Client: The target is a glutaredoxin family protein from Bacillaceae, or possibly one domain of it: MNKPILFTKRGCVPCSSLKRFLLTETELDYEEIDVDKEPQALEEYDIMSVPTVIIGDKRVTGFSPHEVMQLINEAK

My starting design is a 72-residue minibinder: QSYYYELAKRIFDNVRRKYRGEGSKEALKEAFKKTATNLFEDLAEDNGEGEEEKERYREMVDEWADEFAAQA

Computed backbone of the complex, before any changes:
């Protein structure tokens, strides 16, 4: 099972809001990819917007704590 | 002040739970500092704060790492 990935960029308020949620309300062990630092990730993962959380073969975009929790639970 | 402190404390507790109390105190402090600094620098960016503010946040995180680890 691939490690969950959070895609972010600089100056992205919804990104930092989601990170705050993940880091304080969940124990999700995830990798962060800053698309400004690693722009090749946009094509590799077909990223259309940030934030995006990919877990397994599913993903959620935007600041959506409830949908992210559903994704976490479904990946078990 | 109290906002960032409470946020840092929640991050520390979360990092400690991920490690289940295993590993050295220094490893825990480093994981916390890296995690908290990453978030606080993002928040500074969101607020239009510059390098001086980011340096202050890093200093605060360093101090809090010592405090939280001593309490753990």
């Amino acid at each position: 099972m691939n490690k969950p990935i959070l895609f972010t960029k600089r100056g992205c308020v919804p990104c930092s809001s989601l990170k705050r949620f993940l880091l304080t309300e969940t124990e999700l062990d995830y990798e962060e990819i800053d698309v400004d630092k690693e722009p090749q990730a946009l094509e590799e993962y077909d990223i259309m917007s940030v934030p995006t959380v990919i877990i397994g073969d599913k993903r959620v975009t935007g600041f959506s704590p409830h949908e992210v929790m559903q994704l976490i639970n479904e990946a078990k | 002040q109290s906002y960032y402190y409470e946020l840092a404390k929640r991050i520390f507790d979360n990092v400690r739970r991920k490690y289940r109390g295993e590993g050295s105190k220094e490893a825990l402090k480093e994981a916390f500092k890296k995690t908290a600094t990453n978030l606080f620098e993002d928040l500074a960016e969101d607020n239009g704060e510059g390098e001086e503010e980011k340096e202050r946040y890093r200093e605060m995180v360093d101090e809090w790492a010592d405090e939280f680890a001593a309490q753990a």

Where does it sit?

Consultant: All the structures and binding outcomes here come from computation, not from measurement. The site centers on a target helix bearing V13, S16, K19, R20, L22, L23, T24 and E25. Around it are the target's loop residues R10, G11, C12, T26, E27 and L28, and E32 on a strand. The binder's first helix runs from target R20 toward L28, while its second lies along target V13 to L23.

Client: Does the Y3H+L7R+L39W variant weaken or strengthen association with the target?

Consultant: It greatly weakens the predicted association. In the starting binder, Y3 hydrogen-bonds to target R20, L7 rests against that arginine, and L39 lies on target R20 and L23. The variant has no reliable bound structure. A positive charge beside the arginine or a bulky tryptophan could be responsible, but the three mutations can't be separated.

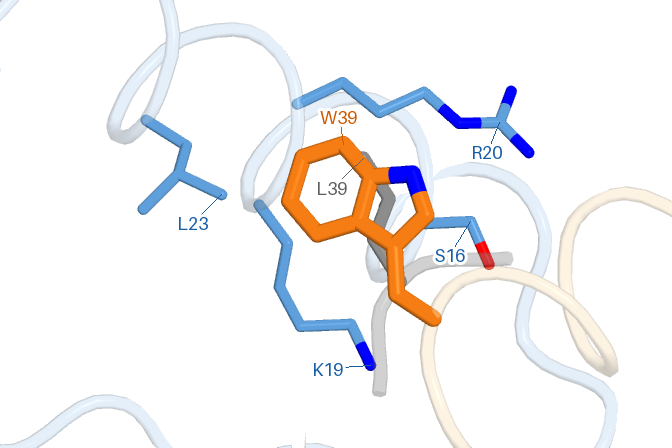
Binder L39W near target S16, K19, R20 and L23, with the old side chain gray, the new one orange and target residues blue. Only one of the repeated predictions is pictured each time, with dashes for its possible hydrogen bonds; only those that persist from model to model count as bonds in the text.

Client: Does D42I outperform the parent sequence, meaning the best design so far?

Consultant: No, it is predicted to underperform badly. D42, on the binder's second helix, forms a salt bridge with target K19, although it also lies near the negative target E32. With isoleucine, the binder has no convincing placement. The attraction to the lysine probably matters more than any repulsion from the glutamate.

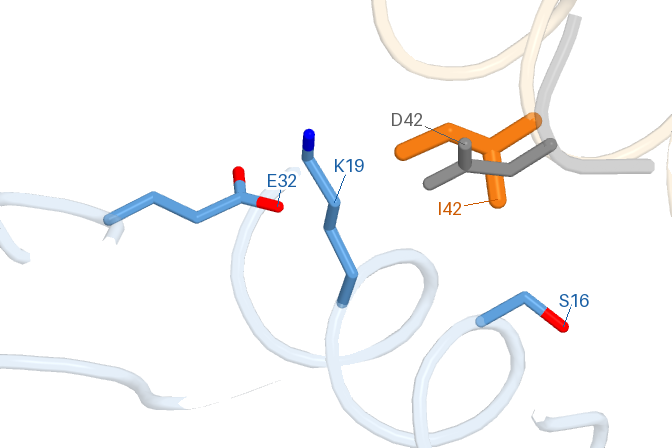
Binder D42I with target S16, K19 and E32.

Client: Tell me whether R10K+L39I+L43I hurts or helps binding.

Consultant: It hurts the modelled binding a great deal. Binder K10 still leans on target T24 but lacks the arginine's salt bridge to target E25. On the second helix, I39 keeps the leucine's contacts, and position 43 goes from grazing target S16 to grazing R20. Binder Y3 also loses its hydrogen bond to target R20. The missing polar links may explain why such conservative mutations cost so much together.

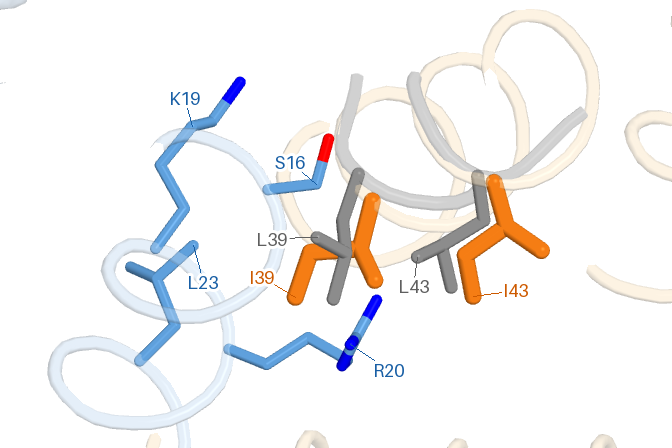
Binder L39I+L43I with target S16, K19, R20 and L23.

Client: Is association weaker or stronger with D46E?

Consultant: Weaker, by prediction. Either acid at this second-helix position sits against target V13 and hydrogen-bonds to target S16, so the contacts don't explain the loss. Perhaps the longer, more flexible glutamate pays more to hold the same arrangement.

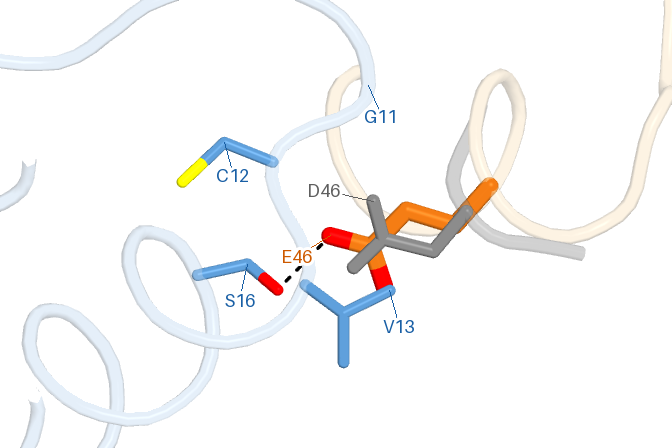
Binder D46E with target G11, C12, V13 and S16.

Client: Does N14S+R17D bind better than the parent sequence?

Consultant: No, its expected binding is far worse. On the binder's first helix, S14 preserves the asparagine's hydrogen bonds to the backbone of target L23 and T26. However, binder R17 has a salt bridge with target E27, and D17 puts a negative charge there instead. That reversal is the likelier cause, though it isn't tested alone.

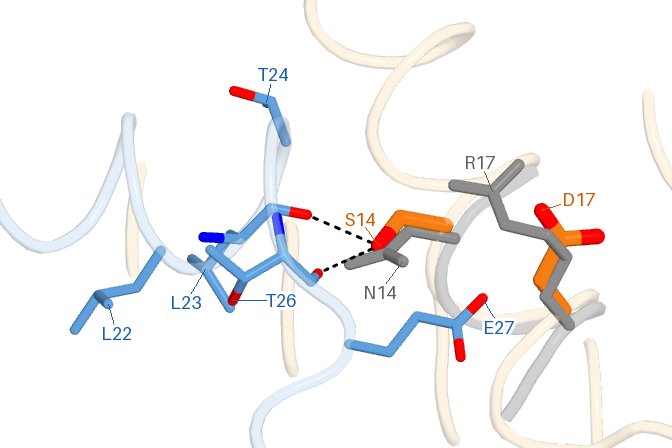
Binder N14S+R17D with target L22, L23, T24, T26 and E27.

Client: Does T35A hurt or help?

Consultant: It helps predicted binding, so this variant becomes the parent sequence. The threonine on the binder's second helix presses against target L23, whereas alanine only brushes it, and binder N14 gains contact with target T24. A smaller side chain may let the helices settle more comfortably, and alanine also favors helix formation more than threonine does.

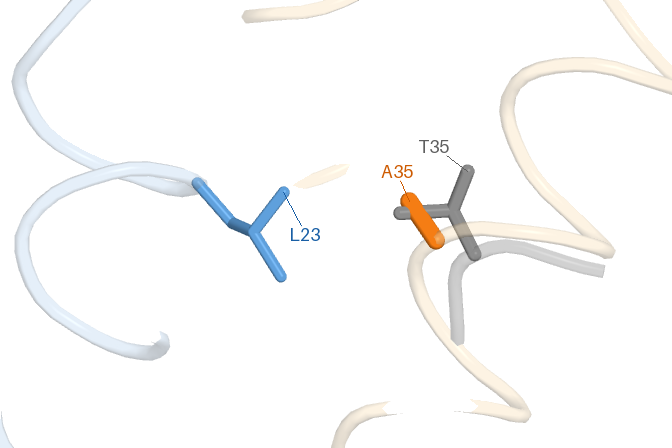
Binder T35A with target L23.

Client: Does A27E+N38S+E45D weaken or strengthen the association?

Consultant: It strengthens the computed association, and all three second-helix mutations carry forward. Binder position 27 has no lasting target contact either way. In the parent sequence, N38 hydrogen-bonds to target K19 and E32, while S38 keeps only the bond to K19. Binder D45 gives up the glutamate's salt bridge with target R10 and just skims target R10 and G11. Binder L39 also loses contact with target L23. These losses don't explain the gain, but they suggest that some contacts are dispensable.

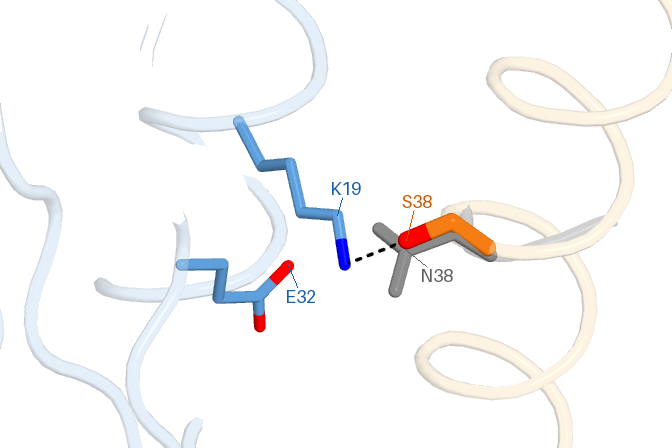
Binder N38S with target K19 and E32.

Client: Does L7E+A35E outperform that new parent sequence?

Consultant: No, it is modelled to underperform. On the binder's first helix, E7 replaces the leucine's packing on target R20 with a salt bridge, and it touches target T24. Binder E35 lies against target L23, as alanine does in the current parent sequence. Placing a charge against a leucine may cost more than the salt bridge earns, though either mutation could be at fault.

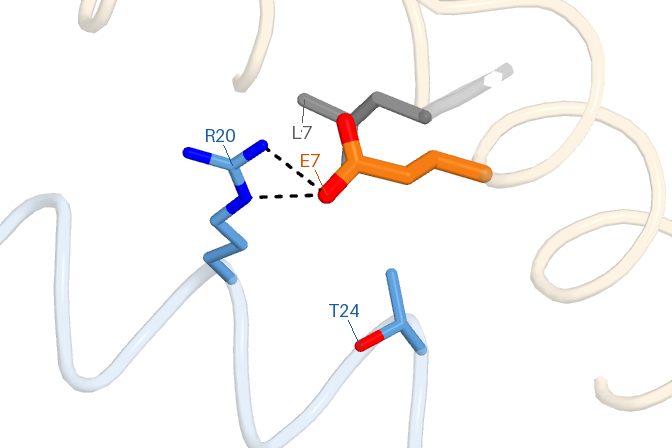
Binder L7E with target R20 and T24.

Client: Say whether A35I+D42T+L43F hurts or helps.

Consultant: It hurts, with a large predicted loss. Binder I35 still meets target L23, and F43 rests on target R20 where leucine only grazes S16. Binder T42 touches target S16 and hydrogen-bonds to K19, but the salt bridge is gone, as is binder D46's contact with target V13. The result fits a need for charge at 42 and little bulk at 35, without isolating either.

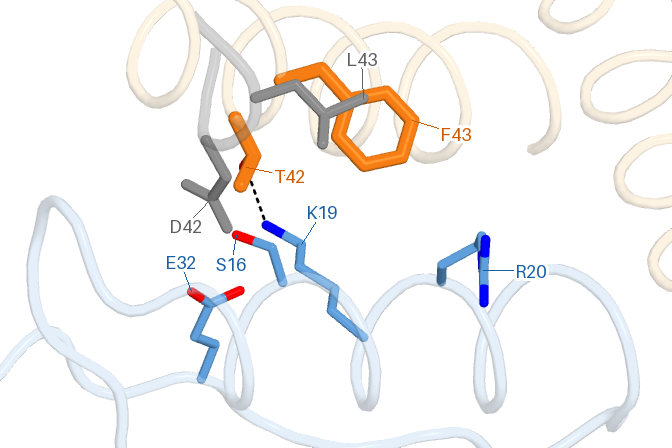
Binder D42T+L43F with target S16, K19, R20 and E32.

Client: Does A35W weaken or strengthen the association?

Consultant: It weakens it sharply in the prediction. The tryptophan covers target L23 and reaches on to target Y30, while binder I11 and L39 gain contact with L23. More contact evidently needn't mean a better fit. Given the results with threonine, glutamate and isoleucine, I infer that this position suits a small side chain.

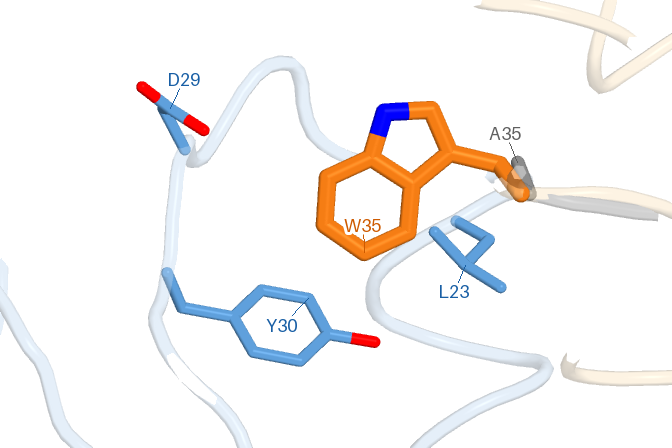
Binder A35W with target L23, D29 and Y30.

Client: Does D42L do better than the parent sequence?

Consultant: No, its computed binding is much poorer. The leucine lies against target C15 and S16, and the salt bridge with target K19 disappears. Isoleucine, threonine and leucine all lack the aspartate's charge, and all appear in variants that fare far worse. Hydrophobic packing seems a poor substitute here.

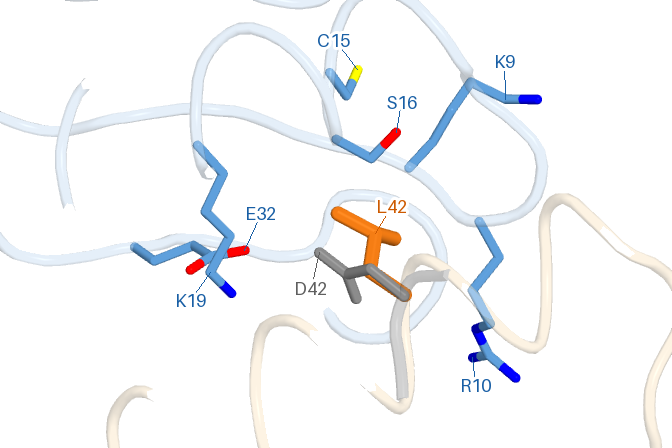
Binder D42L with target K9, R10, C15, S16, K19 and E32.

Client: Does I11H+R17L+S38D hurt or help binding?

Consultant: It is expected to hurt severely. In the parent sequence, binder I11 lightly touches target L23 and T24, R17 hydrogen-bonds to the backbone of target T24, and S38 bonds to target K19. The variant yields no trustworthy pose, so any explanation is tentative. Leucine can't make the arginine's hydrogen bond, and an aspartate at 38 might be repelled by target E32.

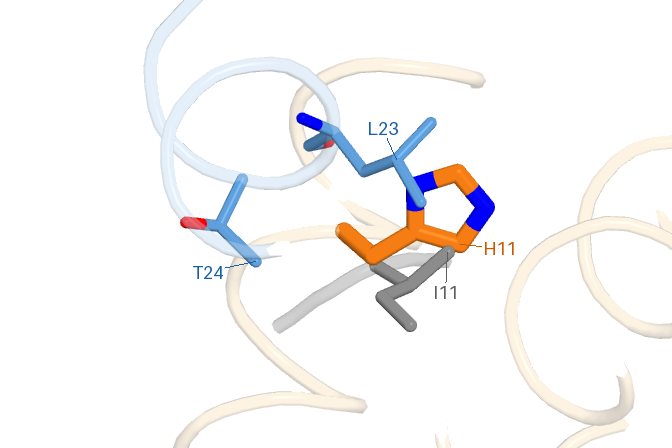
Binder I11H with target L23 and T24.

Client: Is association weaker or stronger with Y19A+L43E?

Consultant: It is predicted to be stronger, and this variant becomes the parent sequence. Binder position 19, on the first helix, has no persistent target contact before or after. At 43, a leucine that just brushes target S16 becomes a glutamate that forms a salt bridge with target R20. Binder R10 also gains a hydrogen bond to target T24. The new charge pair is the plausible cause, since isoleucine and phenylalanine at 43 appear only in poorer variants, but Y19A may contribute.

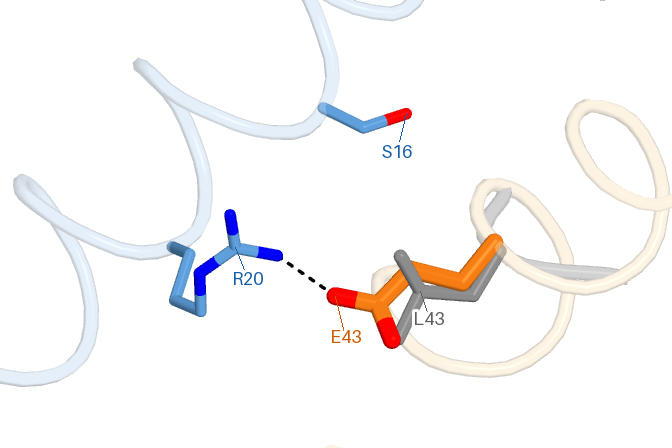
Binder L43E with target S16 and R20.

Client: Does E22R outperform the parent sequence?

Consultant: No, they are predicted to perform alike, so the parent sequence stays. This position is in the binder's loop between the first two helices, and neither side chain keeps in touch with the target. That probably explains why reversing the charge matters so little.

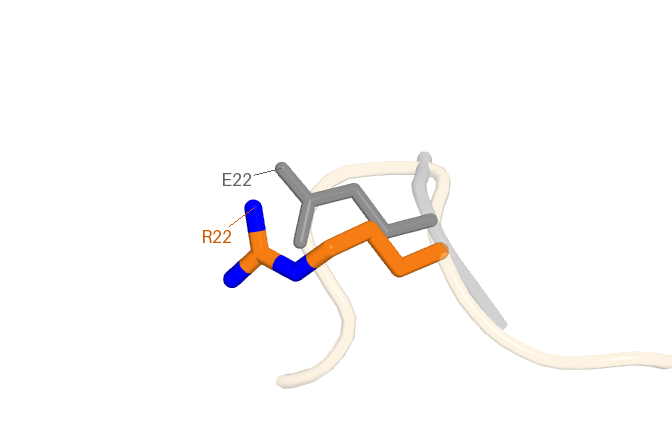
Binder E22R, with no target residue near enough to show.

Client: Tell me whether G23A+E53D hurts or helps.

Consultant: Neither: modelled binding is about the same, and the mutations aren't kept. Binder position 23 is in that loop and 53 is on the third helix, both without stable target contacts. Elsewhere, binder K18 gains a hydrogen bond to the backbone of target L28, while binder R17 loses its bond to target T24. Those shifts may offset each other.

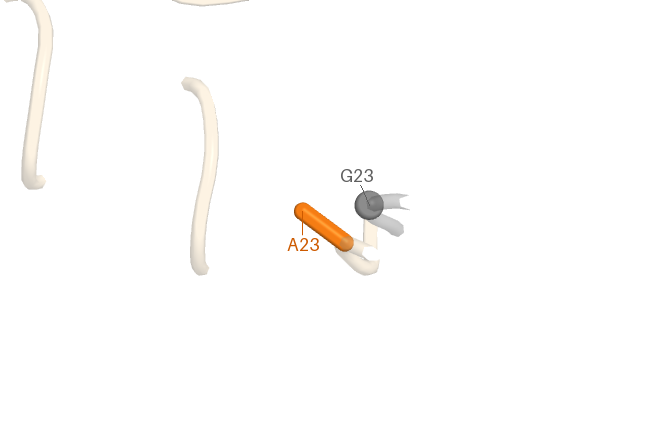
Binder G23A, with no target residue in drawing range.

Client: Does E55A+Q71E weaken or strengthen the association?

Consultant: It does neither in the prediction, and the parent sequence stands. Both positions are on the binder's third helix and make no sustained contact with the target, so moving a negative charge between them presumably leaves the interface undisturbed.

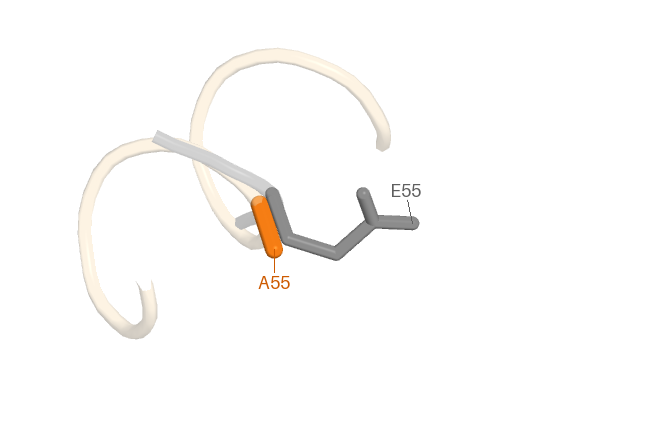
Binder E55A, with no target residue close enough to appear.

Client: Which design comes out best overall?

Consultant: The one carrying Y19A+A27E+T35A+N38S+L43E+E45D. It has a confidently modelled interface and is predicted to bind far better than the starting design. Its sequence is: QSYYYELAKRIFDNVRRKARGEGSKEELKEAFKKAATSLFEDEADDNGEGEEEKERYREMVDEWADEFAAQA

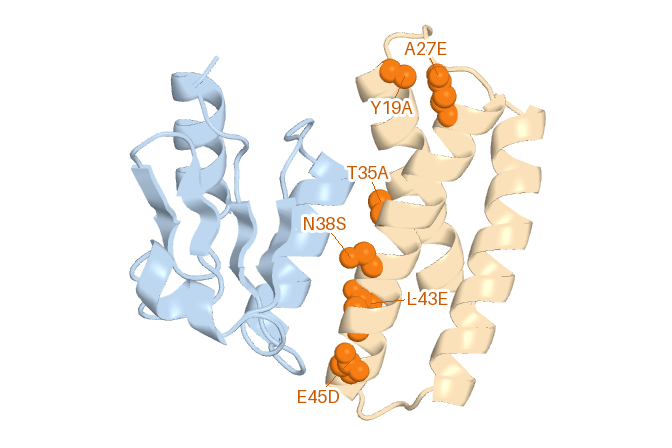
The final complex, with the target pale blue, the binder pale orange and the side chains that differ from the start as orange spheres.

Client: So what does this target want from a binder?

Consultant: The predictions favor acids on the binder's second helix facing the target's basic residues: D42 for target K19 and E43 for target R20. They also favor a short acid, D46, at target V13 and S16, and a small alanine at 35 against target L23. Binder S38 adds a hydrogen bond to target K19, and L39 lies across target K19 and R20.

On the first helix, the best design keeps Y3 and L7 against target R20, and R10 paired with target E25. Binder N14 and R17 hydrogen-bond to the target backbone around L23 to T26, while binder K18 and the binder's own loop residue R20 meet target E27. Support for these is less direct, because those that are mutated change only in groups.

The clearest things to avoid, by these predictions, are a hydrophobic residue at binder position 42, bulk at 35 and a longer acid at 46. An acid at 17, facing target E27, is also suspect. The mutations at 22, 23, 53, 55 and 71, away from the interface, make little predicted difference.